Student: The target is Coenzyme PQQ synthesis D from Desulfovibrionaceae, possibly one domain of it.

Target sequence: MKLFKKKTKIAAPADRHAALAFVPVIPEGIRQSHETGGCVRLHYAAAPGRLAALVRGAAPVPRTLELDELGTAVWMLIDGRRPVSGIAQALAQRYKLHQSEAELSVSAFLRQLGRRGLIVLREP

Starting nanobody, numbered sequentially: QVQLQESGGGLVQAGGSLRLSCAASGSISDADFITWYRQAPGKQREWVATMTREGVVSYASSVEGRFTLSRDNAKNTVYLQMNSLKPEDTAVYYCNLRIKGQDYWGQGTQVTVSS

Tutor: All structures and effects here come from prediction, not measurement, and real binding may differ.

Student: The binder's R98, in CDR3, lies against target G37 and forms a salt bridge with target E69. Would R98→L be expected to mature affinity?

Tutor: No, predicted affinity erodes sharply, and no reliable pose emerges. Leucine cannot pair with E69, which may be the cost.

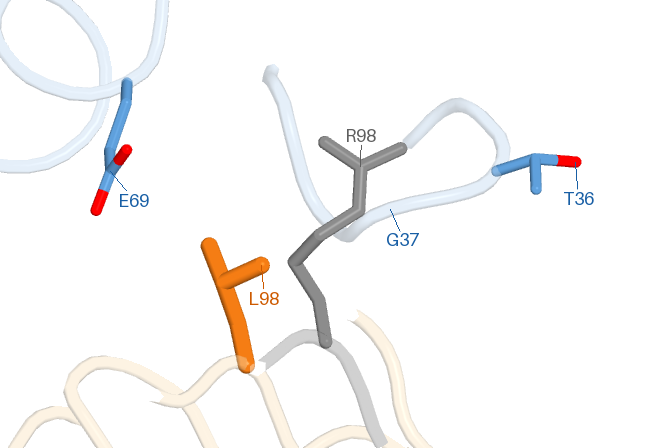
R98→L near target T36, G37 and E69, with the old side chain gray, the new one orange and target residues blue. Dashes in these pictures mark polar contacts in a single prediction; the discussion ignores those that don't recur across predictions.

Student: In CDR2, T52 and V56 touch target M76, and R53 rests against target R94. Tell me whether T52→F + R53→E + V56→I affects binding.

Tutor: It seems to: predicted binding weakens greatly, with no settled pose. Phenylalanine may crowd M76, but the replacements can't be judged separately.

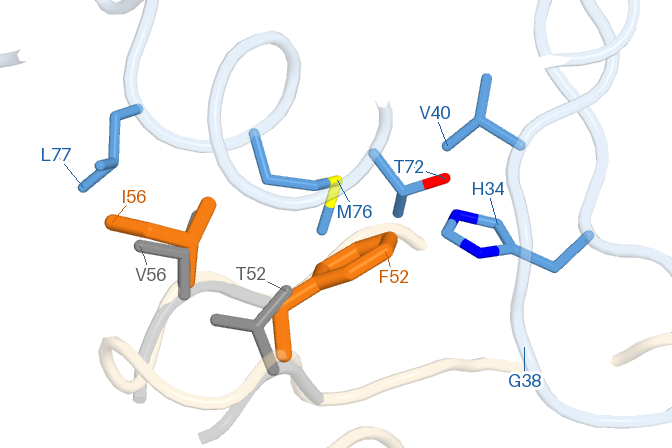
T52→F and V56→I, laid onto the earlier pose, near target T72, M76 and L77.

Student: What would you expect from T52→N + R53→K + V57→I? The binder's V57 only grazes target M76.

Tutor: Probably much weaker binding, and the placement is uncertain. Lysine keeps the charge and V57 is peripheral, so asparagine is a suspect, though an unproven one.

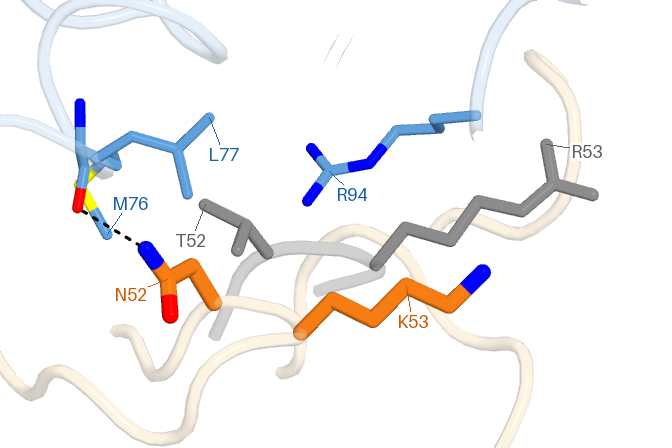
T52→N and R53→K near target M76, L77 and R94.

Student: Would R98→P, at the arginine that pairs with target E69, count as affinity-maturing?

Tutor: No, modelled affinity falls steeply, without a trustworthy pose. Proline removes the charge and may also distort the CDR3 backbone.

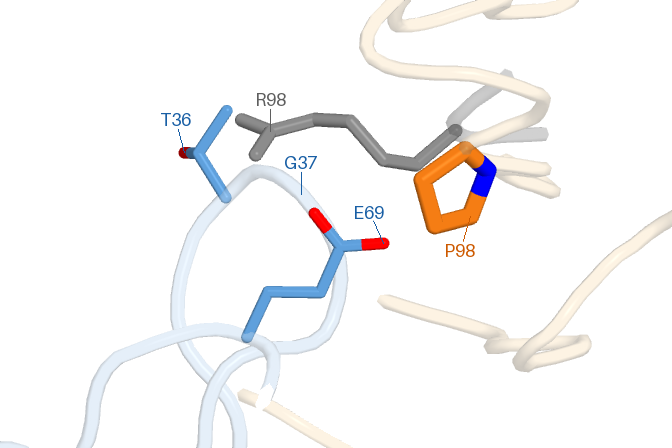
R98→P near target T36, G37 and E69.

Student: Does R98→I, at that same salt bridge, affect binding?

Tutor: Apparently: computed binding is far weaker and the pose unresolved. Nonpolar side chains seem to suit this spot beside target E69 poorly.

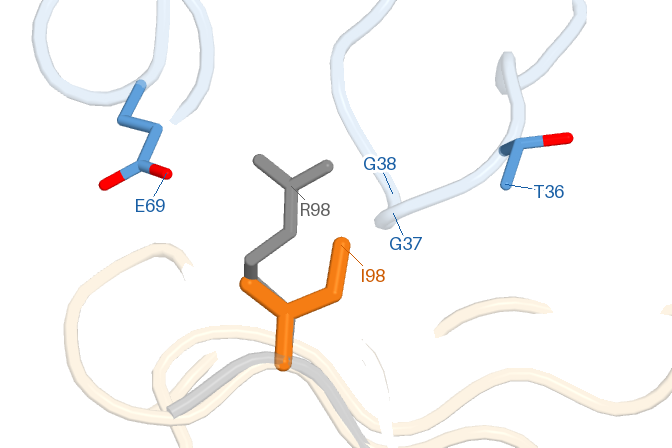
R98→I, laid onto the earlier pose, near target G37, G38 and E69.

Student: The binder's V56 touches target M76. What should V56→M do to binding strength?

Tutor: Probably strengthen it, so this variant becomes the incumbent. M56 reaches both M76 and L77 on the target, and the binder's framework Y37 now meets target T36. A longer, flexible side chain likely covers more of the helix's hydrophobic face.

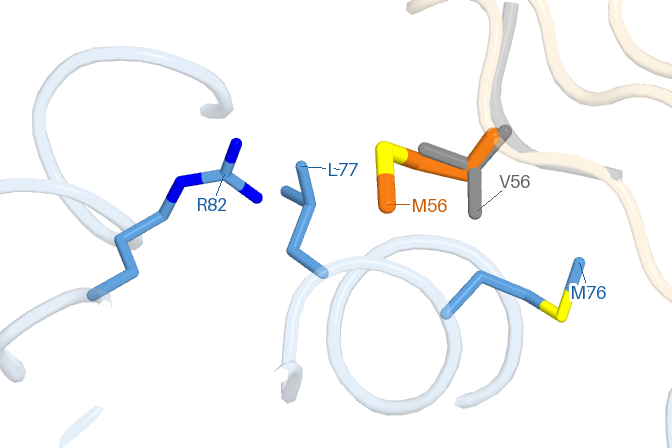
V56→M near target M76, L77 and R82.

Student: T52 also rests on target M76. Would T52→S be predicted to mature affinity?

Tutor: Yes, it is predicted to, and it joins M56 in the incumbent. S52 still touches M76, and the binder's F33 now does too. Binder Y37 trades packing on target T36 for a hydrogen bond to its backbone, while binder S58 slips off target H34 and M76. Dropping a methyl group may let the surfaces settle differently.

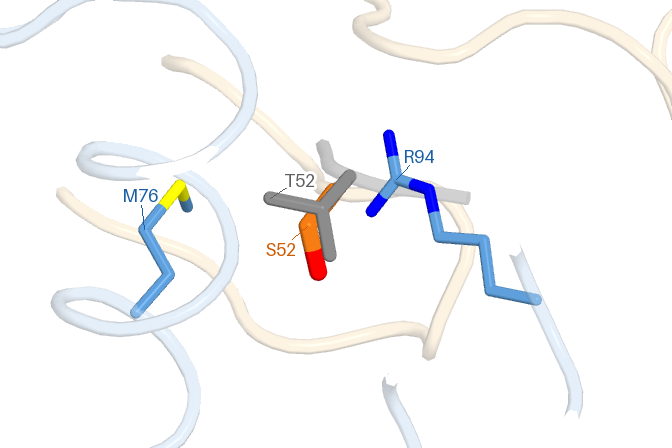
T52→S near target M76 and R94.

Student: M56 spans target M76 and L77. Tell me whether M56→L matters.

Tutor: It seems to: modelled binding weakens greatly. Leucine touches only L77, and the binder's E54 loses its packing there. Hydrophobicity alone appears insufficient; methionine's unbranched reach probably counts.

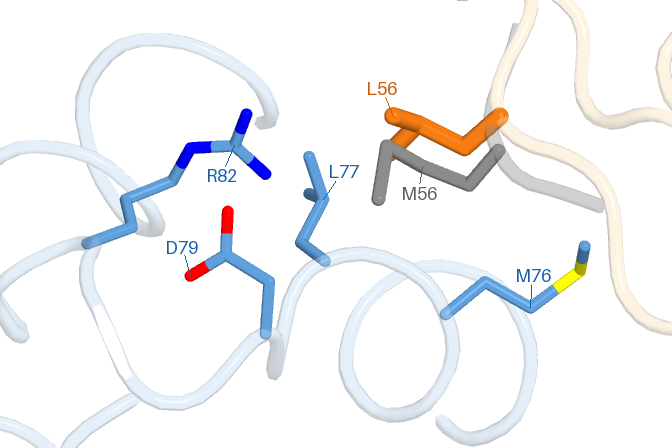
M56→L near target M76, L77, D79 and R82.

Student: F33, in CDR1, sits against target G37, G38, E69, T72 and M76. What would you expect of F33→D?

Tutor: Probably far weaker binding, with no dependable pose. Aspartate removes a broad packing surface and puts negative charge near E69, both plausible penalties.

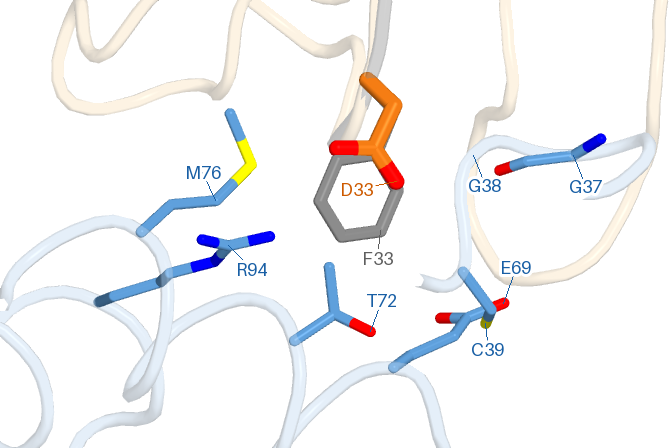
F33→D, laid onto the earlier pose, near target G37, G38, E69, T72 and M76.

Student: The binder's E54 touches target L77 and pairs with target R94, while its S58 hydrogen-bonds to target Q32. Would F33→L + E54→Y + S58→G mature affinity?

Tutor: No, predicted affinity erodes badly and the docking is unclear. The ring, the salt bridge and the hydrogen-bonding hydroxyl go together, so none can take the blame alone.

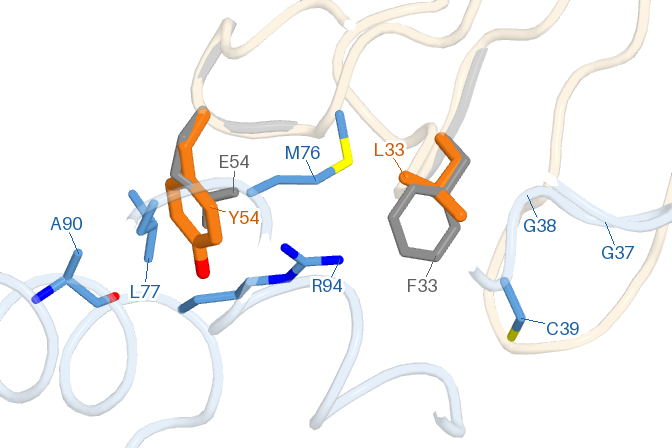
F33→L and E54→Y, laid onto the earlier pose, near target G37, G38, M76, L77 and R94.

Student: N96, in CDR3, just brushes target G37. Does N96→L affect binding?

Tutor: It seems to: computed binding is much weaker, with no convincing pose. So faint a contact doesn't explain that; perhaps asparagine supports the binder's own loop.

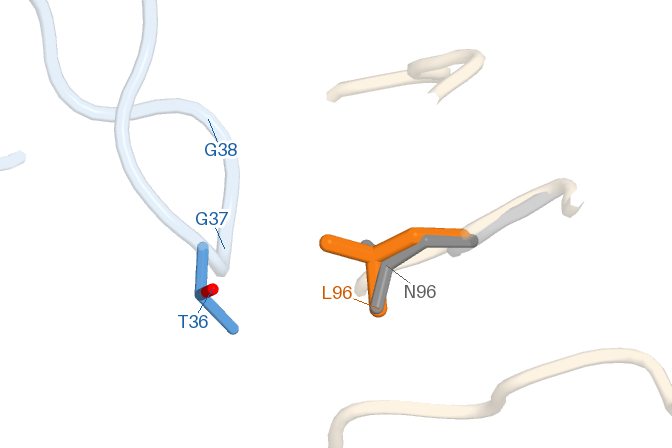
N96→L, laid onto the earlier pose, near target T36, G37 and G38.

Student: The binder's D32 pairs with target R94 but lies near the like-charged target E69. S58 bonds to target Q32, and R98 pairs with E69. What would you expect from D32→S + S58→Q + R98→H?

Tutor: Probably stronger binding, and all three enter the incumbent. S32 touches and hydrogen-bonds to E69. Q58 bonds to target Q32 and H34 and packs against target M76. H98 stays on target G37 without the salt bridge, and the binder's D103 gains a bond to G37's backbone. Relieved repulsion and glutamine's reach may both help, though neither is isolated. Evidently R98's salt bridge is dispensable in this setting.

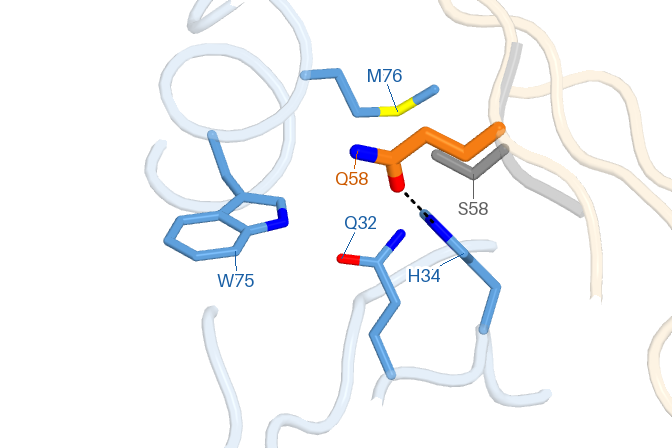
S58→Q near target Q32, H34, W75 and M76.

Student: F33 now rests on target G38, E69, T72 and M76. Would F33→A be an affinity-maturing change?

Tutor: No, modelled affinity drops heavily. Alanine makes no lasting contact, binder S32 lets go of E69, and binder R45 loses its bond to target T36, although M56 gains target D79. With no charge introduced, this suggests the ring's bulk itself matters.

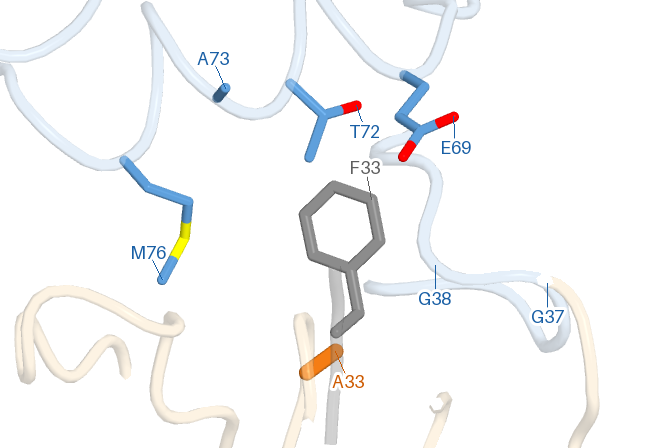
F33→A near target G38, E69, T72 and M76.

Student: The binder's R53 lies against target R94, positive beside positive. Tell me whether R53→Q affects binding.

Tutor: It doesn't appear to in the prediction, so the incumbent stays. Glutamine packs on R94 and hydrogen-bonds to it. That looks favorable, and the contacts don't explain the lack of gain.

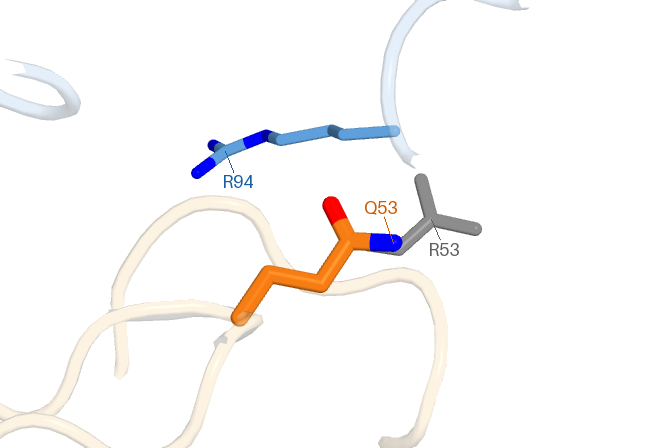
R53→Q beside target R94.

Student: S52 touches target M76. What should S52→N do?

Tutor: Probably weaken binding a great deal. Asparagine still touches M76, but the binder's S32 and F33 both lose target E69. A larger residue here may displace CDR1, which fits serine's advantage over threonine.

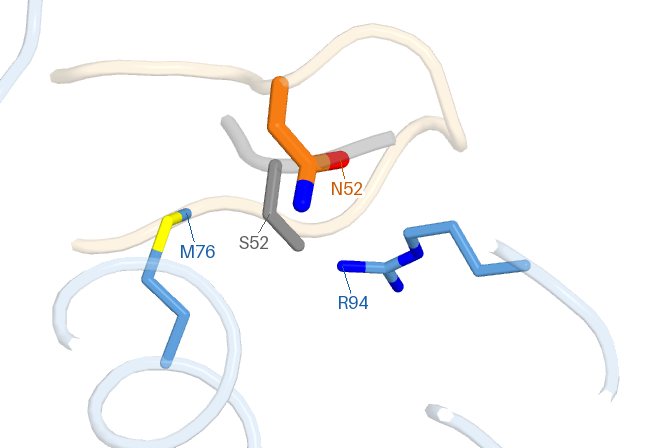
S52→N near target M76 and R94.

Student: M51 grazes target M76, R53 meets target R94, and Q58 bonds to target Q32 and H34 while touching M76. Would M51→I + R53→Y + Q58→Y mature affinity?

Tutor: No, predicted affinity erodes severely. I51 still just grazes M76, and Y53 packs on R94. Y58 lies against Q32 and M76 and bonds to the backbone of target I78, but glutamine's hydrogen bonds are gone, as is binder S32's packing on target E69. Those losses may matter, though no single replacement is implicated.

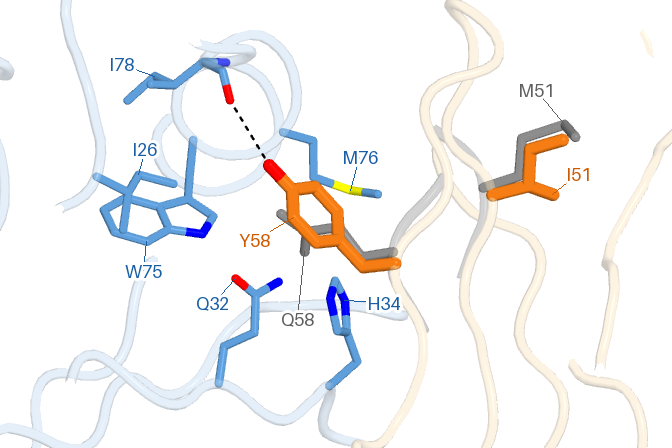
Q58→Y and M51→I near target Q32, H34, M76 and I78.

Student: Does R53→I, again facing target R94, affect binding?

Tutor: It doesn't appear to; computed binding is about level, and the incumbent stands. Isoleucine packs on R94, while binder S32 loses its packing on target E69. As with glutamine, removing the charge makes little difference.

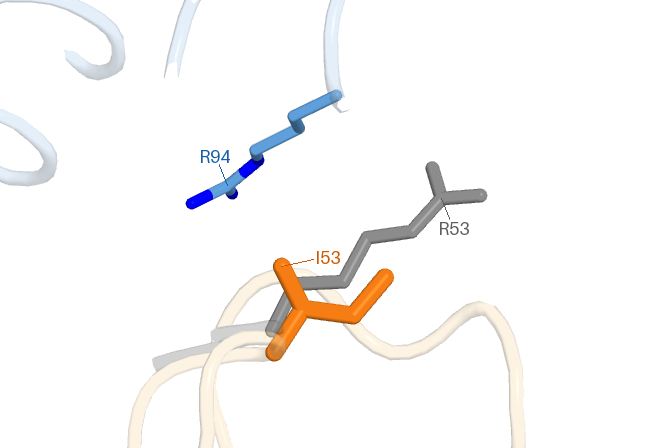
R53→I beside target R94.

Student: Which design is best overall?

Tutor: The one carrying D32→S + T52→S + V56→M + S58→Q + R98→H. It has a confidently modelled interface and is predicted to bind far better than the start.

Final sequence: QVQLQESGGGLVQAGGSLRLSCAASGSISDASFITWYRQAPGKQREWVATMSREGMVQYASSVEGRFTLSRDNAKNTVYLQMNSLKPEDTAVYYCNLHIKGQDYWGQGTQVTVSS

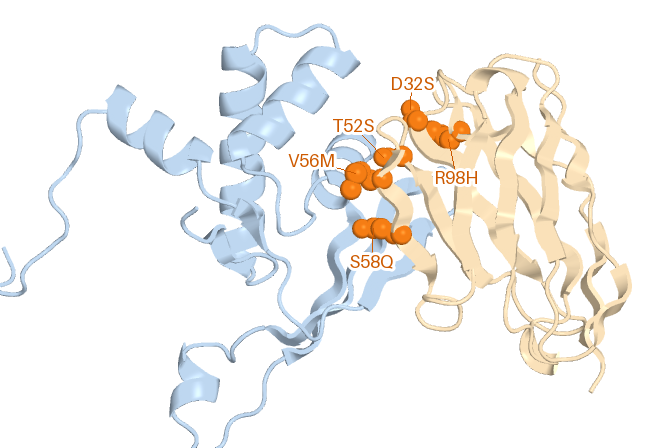
The final complex, with the target pale blue, the binder pale orange and the side chains that differ from the start as orange spheres.

Student: What does this target want from a binder?

Tutor: The predictions favor close coverage of the target helix around M76: phenylalanine at binder position 33, a small serine at 52 and a flexible methionine at 56 that also reaches target L77. As a set, they favor serine at 32 facing target E69, glutamine at 58 bonding to target Q32 and H34, and histidine at 98 against target G37.

The binder's framework Y37, R45, W47 and W105 hold the target stretch from Q32 to T36, and its E54 pairs with target R94, though none is varied alone. Position 53 tolerates arginine, glutamine or isoleucine.

The predictions argue against small or acidic residues at 33, added bulk at 52, leucine at 56 or 96, and, at least in the starting design, leucine, isoleucine or proline at 98.